Designing a minibinder against protein C10-like

The target is protein C10-like from Protostomia, possibly a single domain of it.

Target sequence: MAAVLEDKEFTAEKAKVILEEILAAFNLPDNINRLDEARDNAGNDMLKHMQLVFPVATQIEIEVIQNYGFPSNGEGLIQFAQMVRTLEQNHQEIERLNAELRTYFIPPMVPPSPPQNSSG

Starting binder sequence: PEEEISEEEYEKIEDALEFFYYMFEDVFEEFDERIEEREEEGGEEVEEEVEEFDNLFYKMFKVFAKTVLGLEDIDDPVTRRVYRRLLRAFRRR

A model of the two together, with the target as the first chain:
């Protein structure tokens, strides 16, 4: 049985569709709840974000891309990312969508706030 | 004793680290700027802060590798040495 991934061409238009489906999946109510709970538990701790949020985001993406012939594991995530990285070099919209996707995987880049209650 | 890693293991770590760096590049850049600010303020123990960030990033990479590649036993000194070598190369580019 021939796999769909070996099919013909991985075009920018196909990549756009997949990226949009991944982003839509991140906005499904069940997935929003999973992500928000994980983020709340992680707080501003970058390591906890990797331990709690990153696996959730990874699973959400895998569940989408496996429908397009990618392996249903982290290998699929890497394969898809490599293909998107190649396409974004010449396609600004792919770059924008991929940049938005990455925000679900990395911790918030917020400098620590000074303590307010005891500064005085 | 396994002081060396196979070419296959090295390539897997290299690929994983390249993707990790690509994904978290802004995080690495933010910490580099923070270190630079500490040096300009005349901060002491900058080397300690660099080591703390290096340890943090390595712990994050271990979680990444476990999640993406299923690699749970990468806390060995050989793998850490390869990580530091590759990360240093990526940050210079």
């Amino acid at each position: 049985m021939a796999a769909v991934l070996e099919d013909k061409e991985f075009t920018a238009e196909k990549a756009k569709v997949i990226l949009e489906e991944i982003l839509a999946a991140f906005n499904l109510p069940d997935n929003i709840n999973r992500l928000d709970e994980a983020r709340d538990n992680a707080g501003n701790d970058m390591l906890k974000h990797m331990q709690l949020v990153f696996p959730v985001a990874t699973q959400i993406e895998i569940e989408v891309i496996q429908n397009y012939g990618f392996p249903s594991n982290g290998e699929g995530l890497i394969q898809f990312a490599q293909m998107v990285r190649t396409l974004e070099q010449n396609h600004q919209e792919i770059e924008r969508l991929n940049a938005e996707l990455r925000t679900y995987f990395i911790p918030p880049m917020v400098p620590p706030s000074p303590p307010q209650n005891s500064s005085g | 004793p396994e002081e060396e890693i196979s070419e296959e293991e090295y390539e897997k770590i290299e690929d994983a680290l390249e993707f990790f760096y690509y994904m978290f590049e802004d995080v690495f850049e933010e910490f580099d700027e923070r270190i630079e600010e500490r040096e300009e303020e005349g901060g002491e123990e900058v080397e300690e802060e660099v080591e703390e960030f290096d340890n943090l990033f390595y712990k994050m990479f271990k979680v990444f590798a476990k999640t993406v590649l299923g690699l749970e036993d990468i806390d060995d000194p050989v793998t850490r040495r390869v990580y530091r070598r590759l990360l240093r190369a990526f940050r210079r580019r």

All structures and binding effects here are model predictions, and experiments might show something different.

1. In the starting binder, V27 rests against the target's M109, and T67 against its F54, P55 and T58. What happens with V27H and T67K? The design ranks higher and becomes the running best, carrying both substitutions forward. H27 reaches the target's I106 as well as M109, while K67 trades threonine's packing for a hydrogen bond to the backbone of target Q51. Longer reach may help at either site, but their effects cannot be separated.

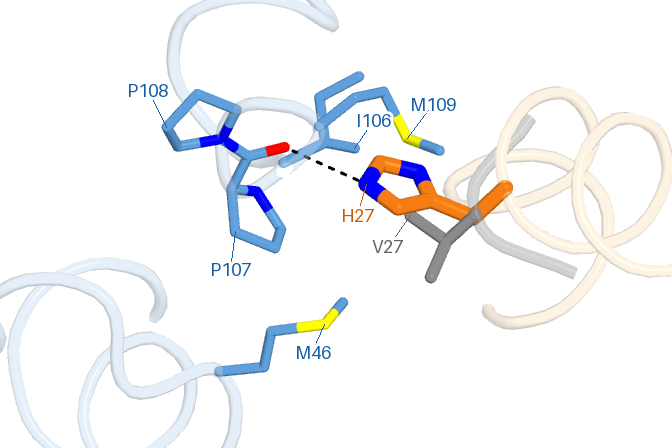
Binder substitution V27H near target I106 and M109, with the old side chain in gray, the new one in orange and target residues in blue. These views use one predicted model apiece and draw its polar contacts as dashes; only those that persist from model to model count as bonds in the text.

2. Binder D15 grazes the target's I78 and Q82, F24 lies against its M50, F54, I106 and P107, and F64 against M50 and F54. How does a design with D15N, F24K and F64V fare? It is predicted to bind far worse than the running best. The pose shifts: N15 meets I78, K24 retains I106 and hydrogen-bonds to the P107 backbone, and V64 holds only F54. Stripping two aromatic rings from a hydrophobic patch probably outweighs the new polar contacts.

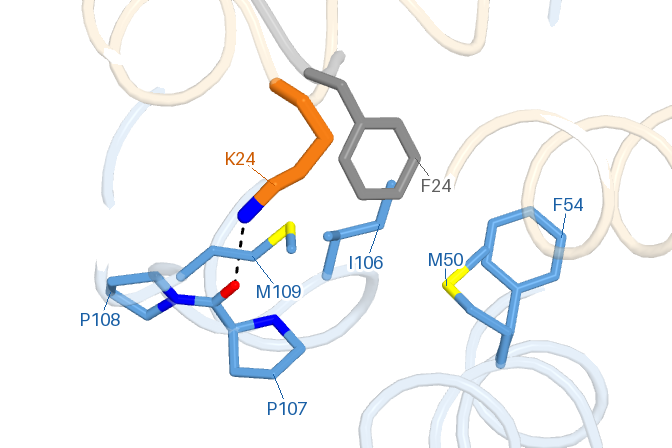
Binder substitution F24K beside target M50, F54, I106 and P107.

3. Binder M23 sits against the target's F54, R102 and F105, and E30 against its M109. What follows from M23E and E30M? The modelled interface deteriorates. M30 still meets M109, and E23 forms a salt bridge with R102 but gives up both phenylalanines. The ion pair seems a poor exchange for methionine's nonpolar packing.

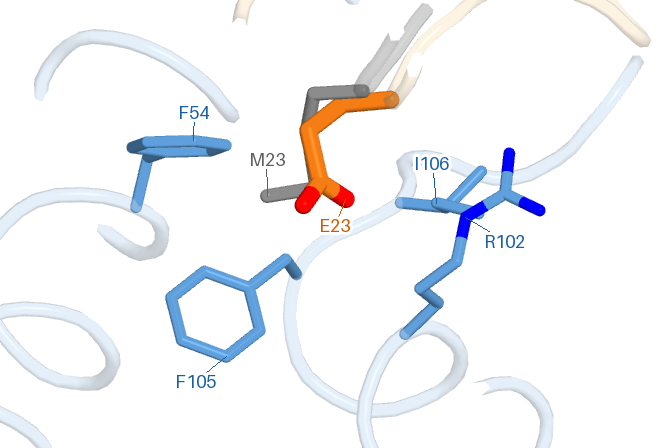
Binder substitution M23E among target F54, R102, F105 and I106.

4. Binder F64 contacts the target's M50 and F54, and V68 its F54 and T58. Where do F64R and V68Y leave the design? It ranks far lower than the running best. R64 lies along target M50, F54 and P55, while Y68 hydrogen-bonds to T58 and reaches G74 and L77. Despite the wider contact, a charge among hydrophobic side chains is likely costly, and the bulky tyrosine may add strain.

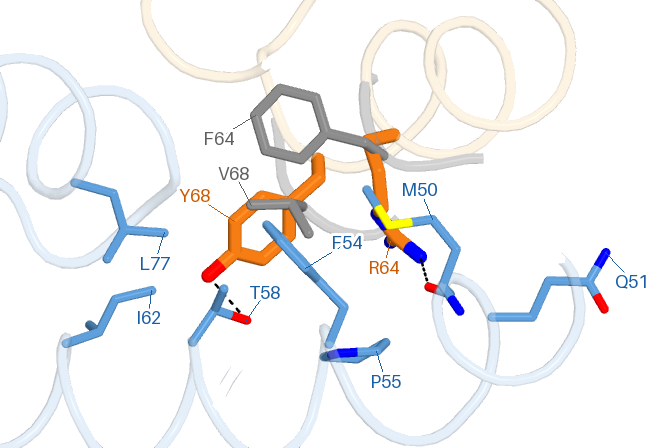
Binder substitutions F64R and V68Y near target M50, F54, P55, T58 and L77.

5. Binder H27 touches the target's I106 and M109, K59 brushes its L47, and K67 hydrogen-bonds to the Q51 backbone. What do H27Q, K59A and K67Q do together? They are predicted to diminish binding. A59 settles against L47, but Q27 loses I106 and Q67 makes only glancing contacts. Binder E18 also loses its salt bridge to target R85. Undoing the contacts gained in the first trial may explain part of the drop.

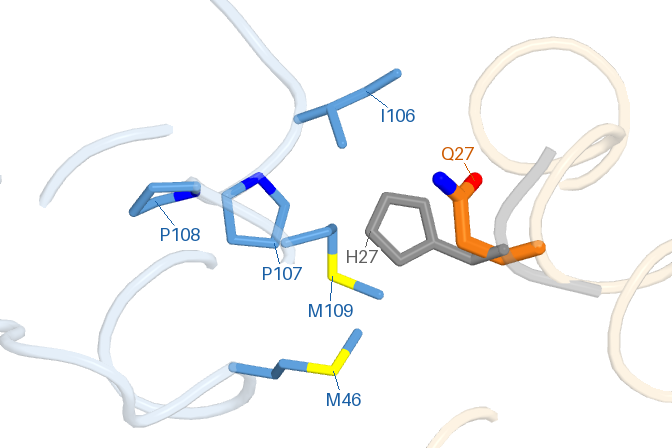
Binder substitution H27Q beside target I106 and M109.

6. Binder F20 only skims the target's M50, and F57 leans on its M46. What is the effect of F20N and F57A? The result is expected to be a much weaker binder. N20 still skims M50, A57 has no lasting target contact, and binder F64 slips off M50. These changes seem too small to explain the loss. Perhaps the two rings brace the binder's own helices.

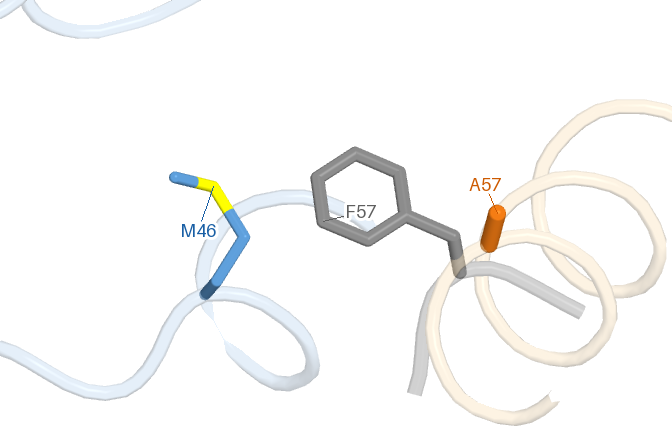
Binder substitution F57A next to target M46.

7. Binder M23 lies against the target's F54, R102 and F105, while K59 is barely in reach of its L47. How does M23E combine with K59R? The pair ranks lower than the running best. R59 now rests on L47, but E23 is left with a hydrogen bond from its own backbone to R102. Lost contact with the aromatic rings is again the likely cost.

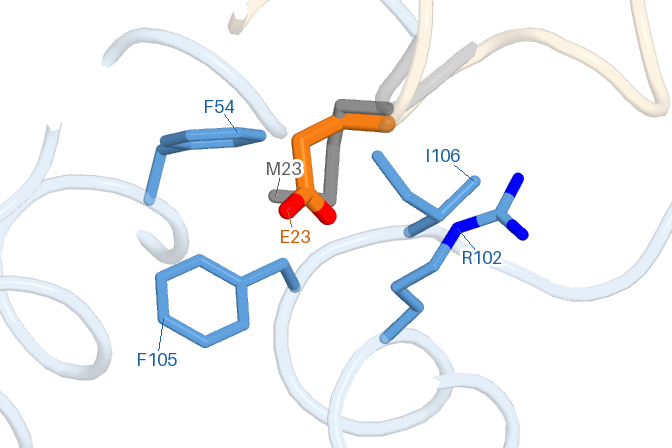
Binder substitution M23E facing target F54, R102 and F105.

8. Binder A16 makes slight contact with the target's I78, and L56 packs against its M46. What comes of A16L and L56F? The design is predicted to bind worse. L16 reaches I78, F56 stays on M46, and binder K12 gains a salt bridge to target E75, while binder F57 loses M46. The larger ring may crowd its neighbor, though the contacts offer no clear explanation.

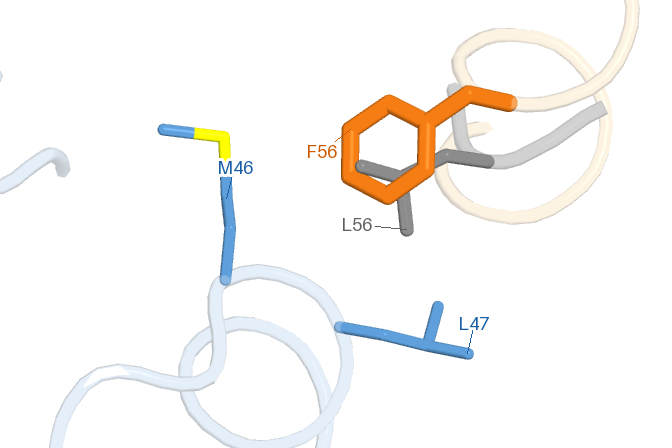
Binder substitution L56F near target M46 and L47.

9. Binder Y22 lies along the target's R85, its backbone hydrogen-bonding to R102, and F64 meets target M50 and F54. How does the interface respond to Y22I and F64Y? In the model, it deteriorates. Both new residues keep those partners, although binder F19 loses target F54. Isoleucine may suit arginine less well than an aromatic ring does, or the hydroxyl of Y64 may fit poorly in nonpolar surroundings.

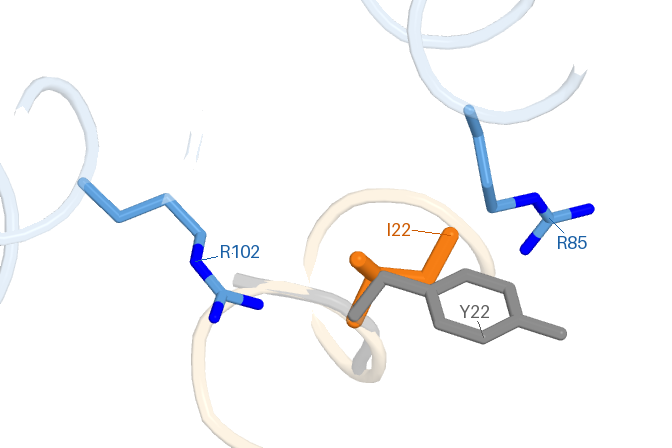
Binder substitution Y22I beside target R85 and R102.

10. Binder F19 nestles among the target's F54, L77, I78 and A81, E25 grazes its R102, and L69 touches G74 and I78. What happens with F19Y, E25R and L69M? Together they are predicted to boost binding, and all three pass into the new running best. Y19 keeps the same partners, R25 still only grazes R102, and M69 adds target E75. Elsewhere, binder D15 settles on I78 and the M23 backbone hydrogen-bonds to R102. A closer fit around I78 is plausible, but no single substitution can be credited.

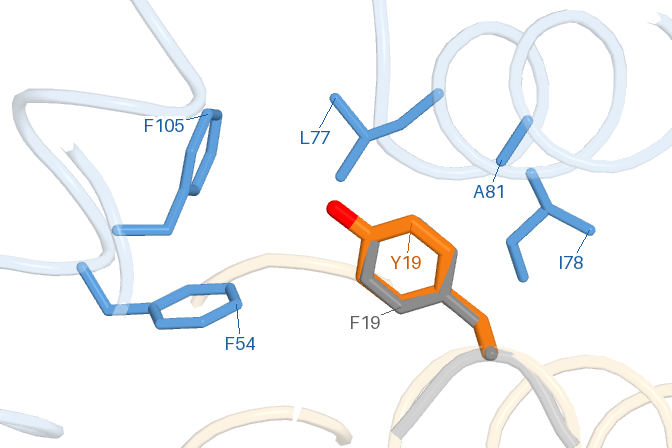
Binder substitution F19Y among target F54, L77, I78 and A81.

11. Binder M23 now contacts the target's F54, R102, F105 and I106, whereas R34 has no persistent partner on the target. Where does a design with M23E and R34Y rank? It ranks lower than the running best. Y34 also stays clear of the target, and E23 keeps only a salt bridge to R102. M23E has now lost ground with three different companions, which suggests that this site needs nonpolar packing.

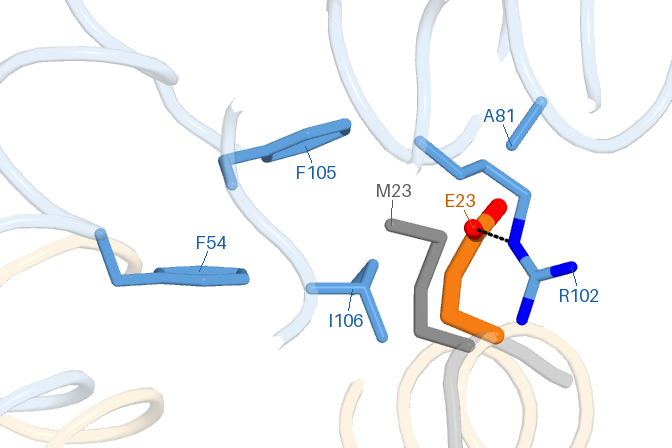
Binder substitution M23E near target F54, R102, F105 and I106.

12. Binder E18 packs against the target's R85 and forms a salt bridge with it, while F64 rests on target M50 and F54. What do E18M and F64Y bring? Predicted binding is far worse. Y64 keeps its partners, but M18 hardly reaches target Q82 and R85. The drop exceeds that of the earlier trial with F64Y, pointing to the lost salt bridge, although the accompanying sequence differs too.

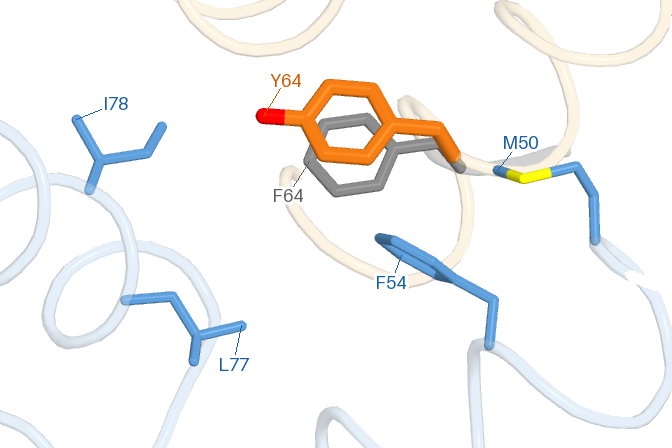
Binder substitution F64Y beside target M50 and F54.

13. Binder E30 touches the target's M109, V63 touches its M50 and Q51, and D73 lies in a loop without steady target contact. How do E30M, V63I and D73P compare with the running best? The ranking is essentially unchanged, and none is kept. M30 stays on M109, P73 remains off the target, and I63 adds target L47. However, binder M60 loses L47 and K67 loses its hydrogen bond to Q51, so gains and losses may cancel.

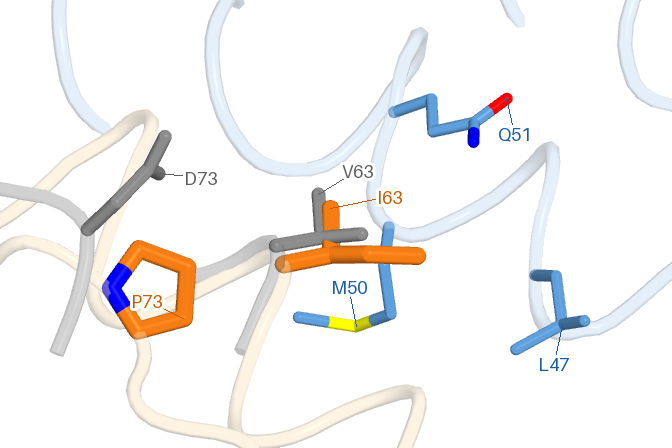
Binder substitutions V63I and D73P, with target L47, M50 and Q51.

14. Binder Y22 lies on the target's R85 and hydrogen-bonds to its N98 and, through the backbone, R102. Binder K59 contacts target L47, and K67 bonds to the Q51 backbone. What results from Y22T, K59M and K67R? The design is expected to be a weaker binder. M59 and R67 preserve the old contacts, but T22 makes only a hydrogen bond to R85. Threonine is probably too short to replace tyrosine here.

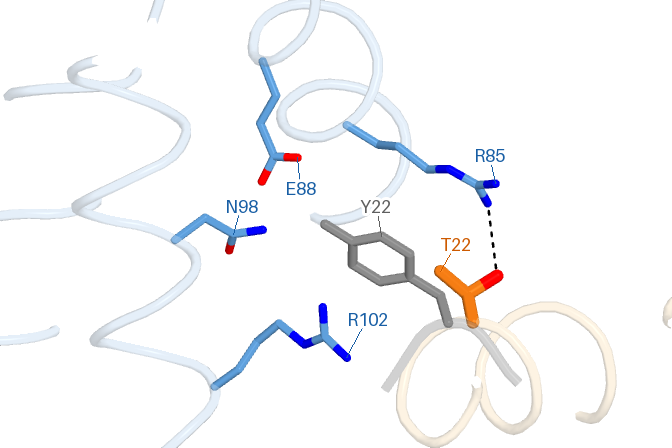
Binder substitution Y22T near target R85, N98 and R102.

15. Binder M60 spans the target's M46, L47 and M50, and V63 meets its M50 and Q51. How does the design fare with M60Q and V63A? The modelled interface deteriorates sharply. Q60 keeps its neighbors and adds a hydrogen bond to the M46 backbone, but A63 only brushes Q51, and binder F64 loses M50. A polar amide and a smaller side chain probably cover this greasy patch poorly.

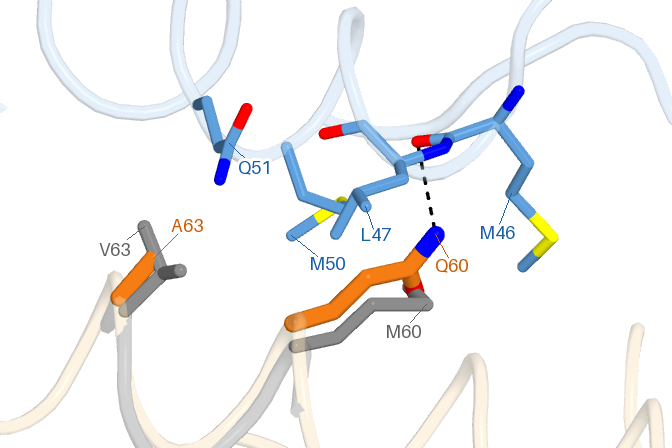
Binder substitutions M60Q and V63A against target M46, L47, M50 and Q51.

16. Binder E30 rests on the target's M109, and F64 on its M50 and F54. What is the outcome of E30K and F64P? The design ranks far lower. No reliable bound arrangement emerges, so new contacts cannot be assigned. Proline removes the aromatic ring and tends to break helices, making it the likelier cause.

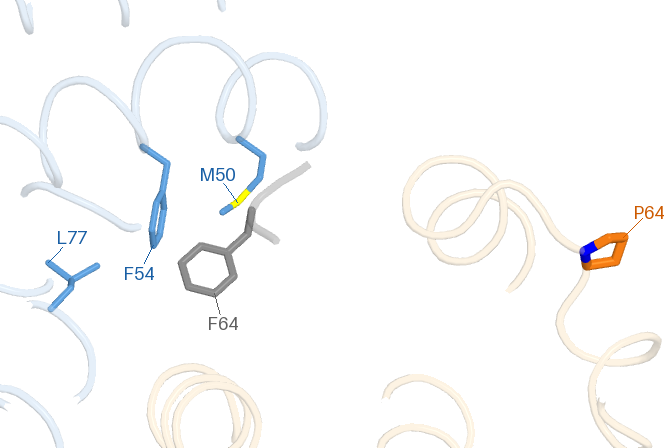
Binder substitution F64P, overlaid on the earlier design's pose, near target M50, F54 and L77.

The best design overall comes from trial 10 and carries F19Y, E25R, V27H, T67K and L69M. It ranks far higher than the start, and its interface is predicted with confidence.

Final binder sequence: PEEEISEEEYEKIEDALEYFYYMFRDHFEEFDERIEEREEEGGEEVEEEVEEFDNLFYKMFKVFAKKVMGLEDIDDPVTRRVYRRLLRAFRRR

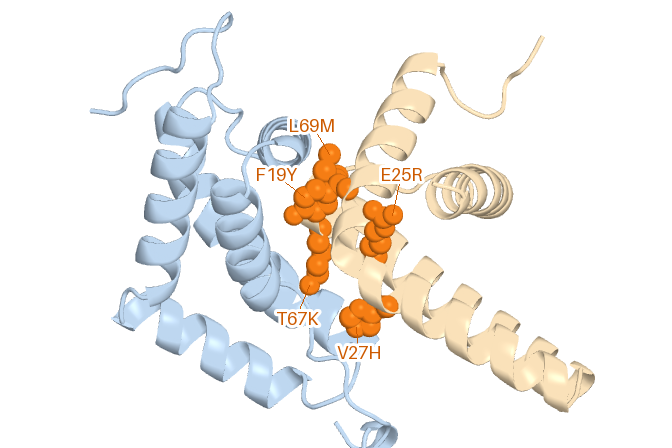
The final complex, with the target in pale blue, the binder in pale orange and side chains that differ from the start as orange spheres.

The predictions favor a hydrophobic center, with binder Y19, M23, F24, M60, V63 and F64 covering the target's M46, L47, M50, F54, I78, F105 and I106. Aromatic rings suit positions 19, 24 and 64, and nonpolar chains suit 23, 60 and 63. Around this center, they favor an acid at binder position 18 for target R85, tyrosine at 22 for R85 and N98, histidine at 27 near M109, a long hydrogen-bond donor at 67 for the Q51 backbone, and methionine at 69 near I78.

They disfavor charged, polar or smaller replacements in the center, even those that add a hydrogen bond or salt bridge, as well as proline within the second helix and the joint loss of binder F20 and F57. Every trial changes several residues, so each single-position preference remains an inference.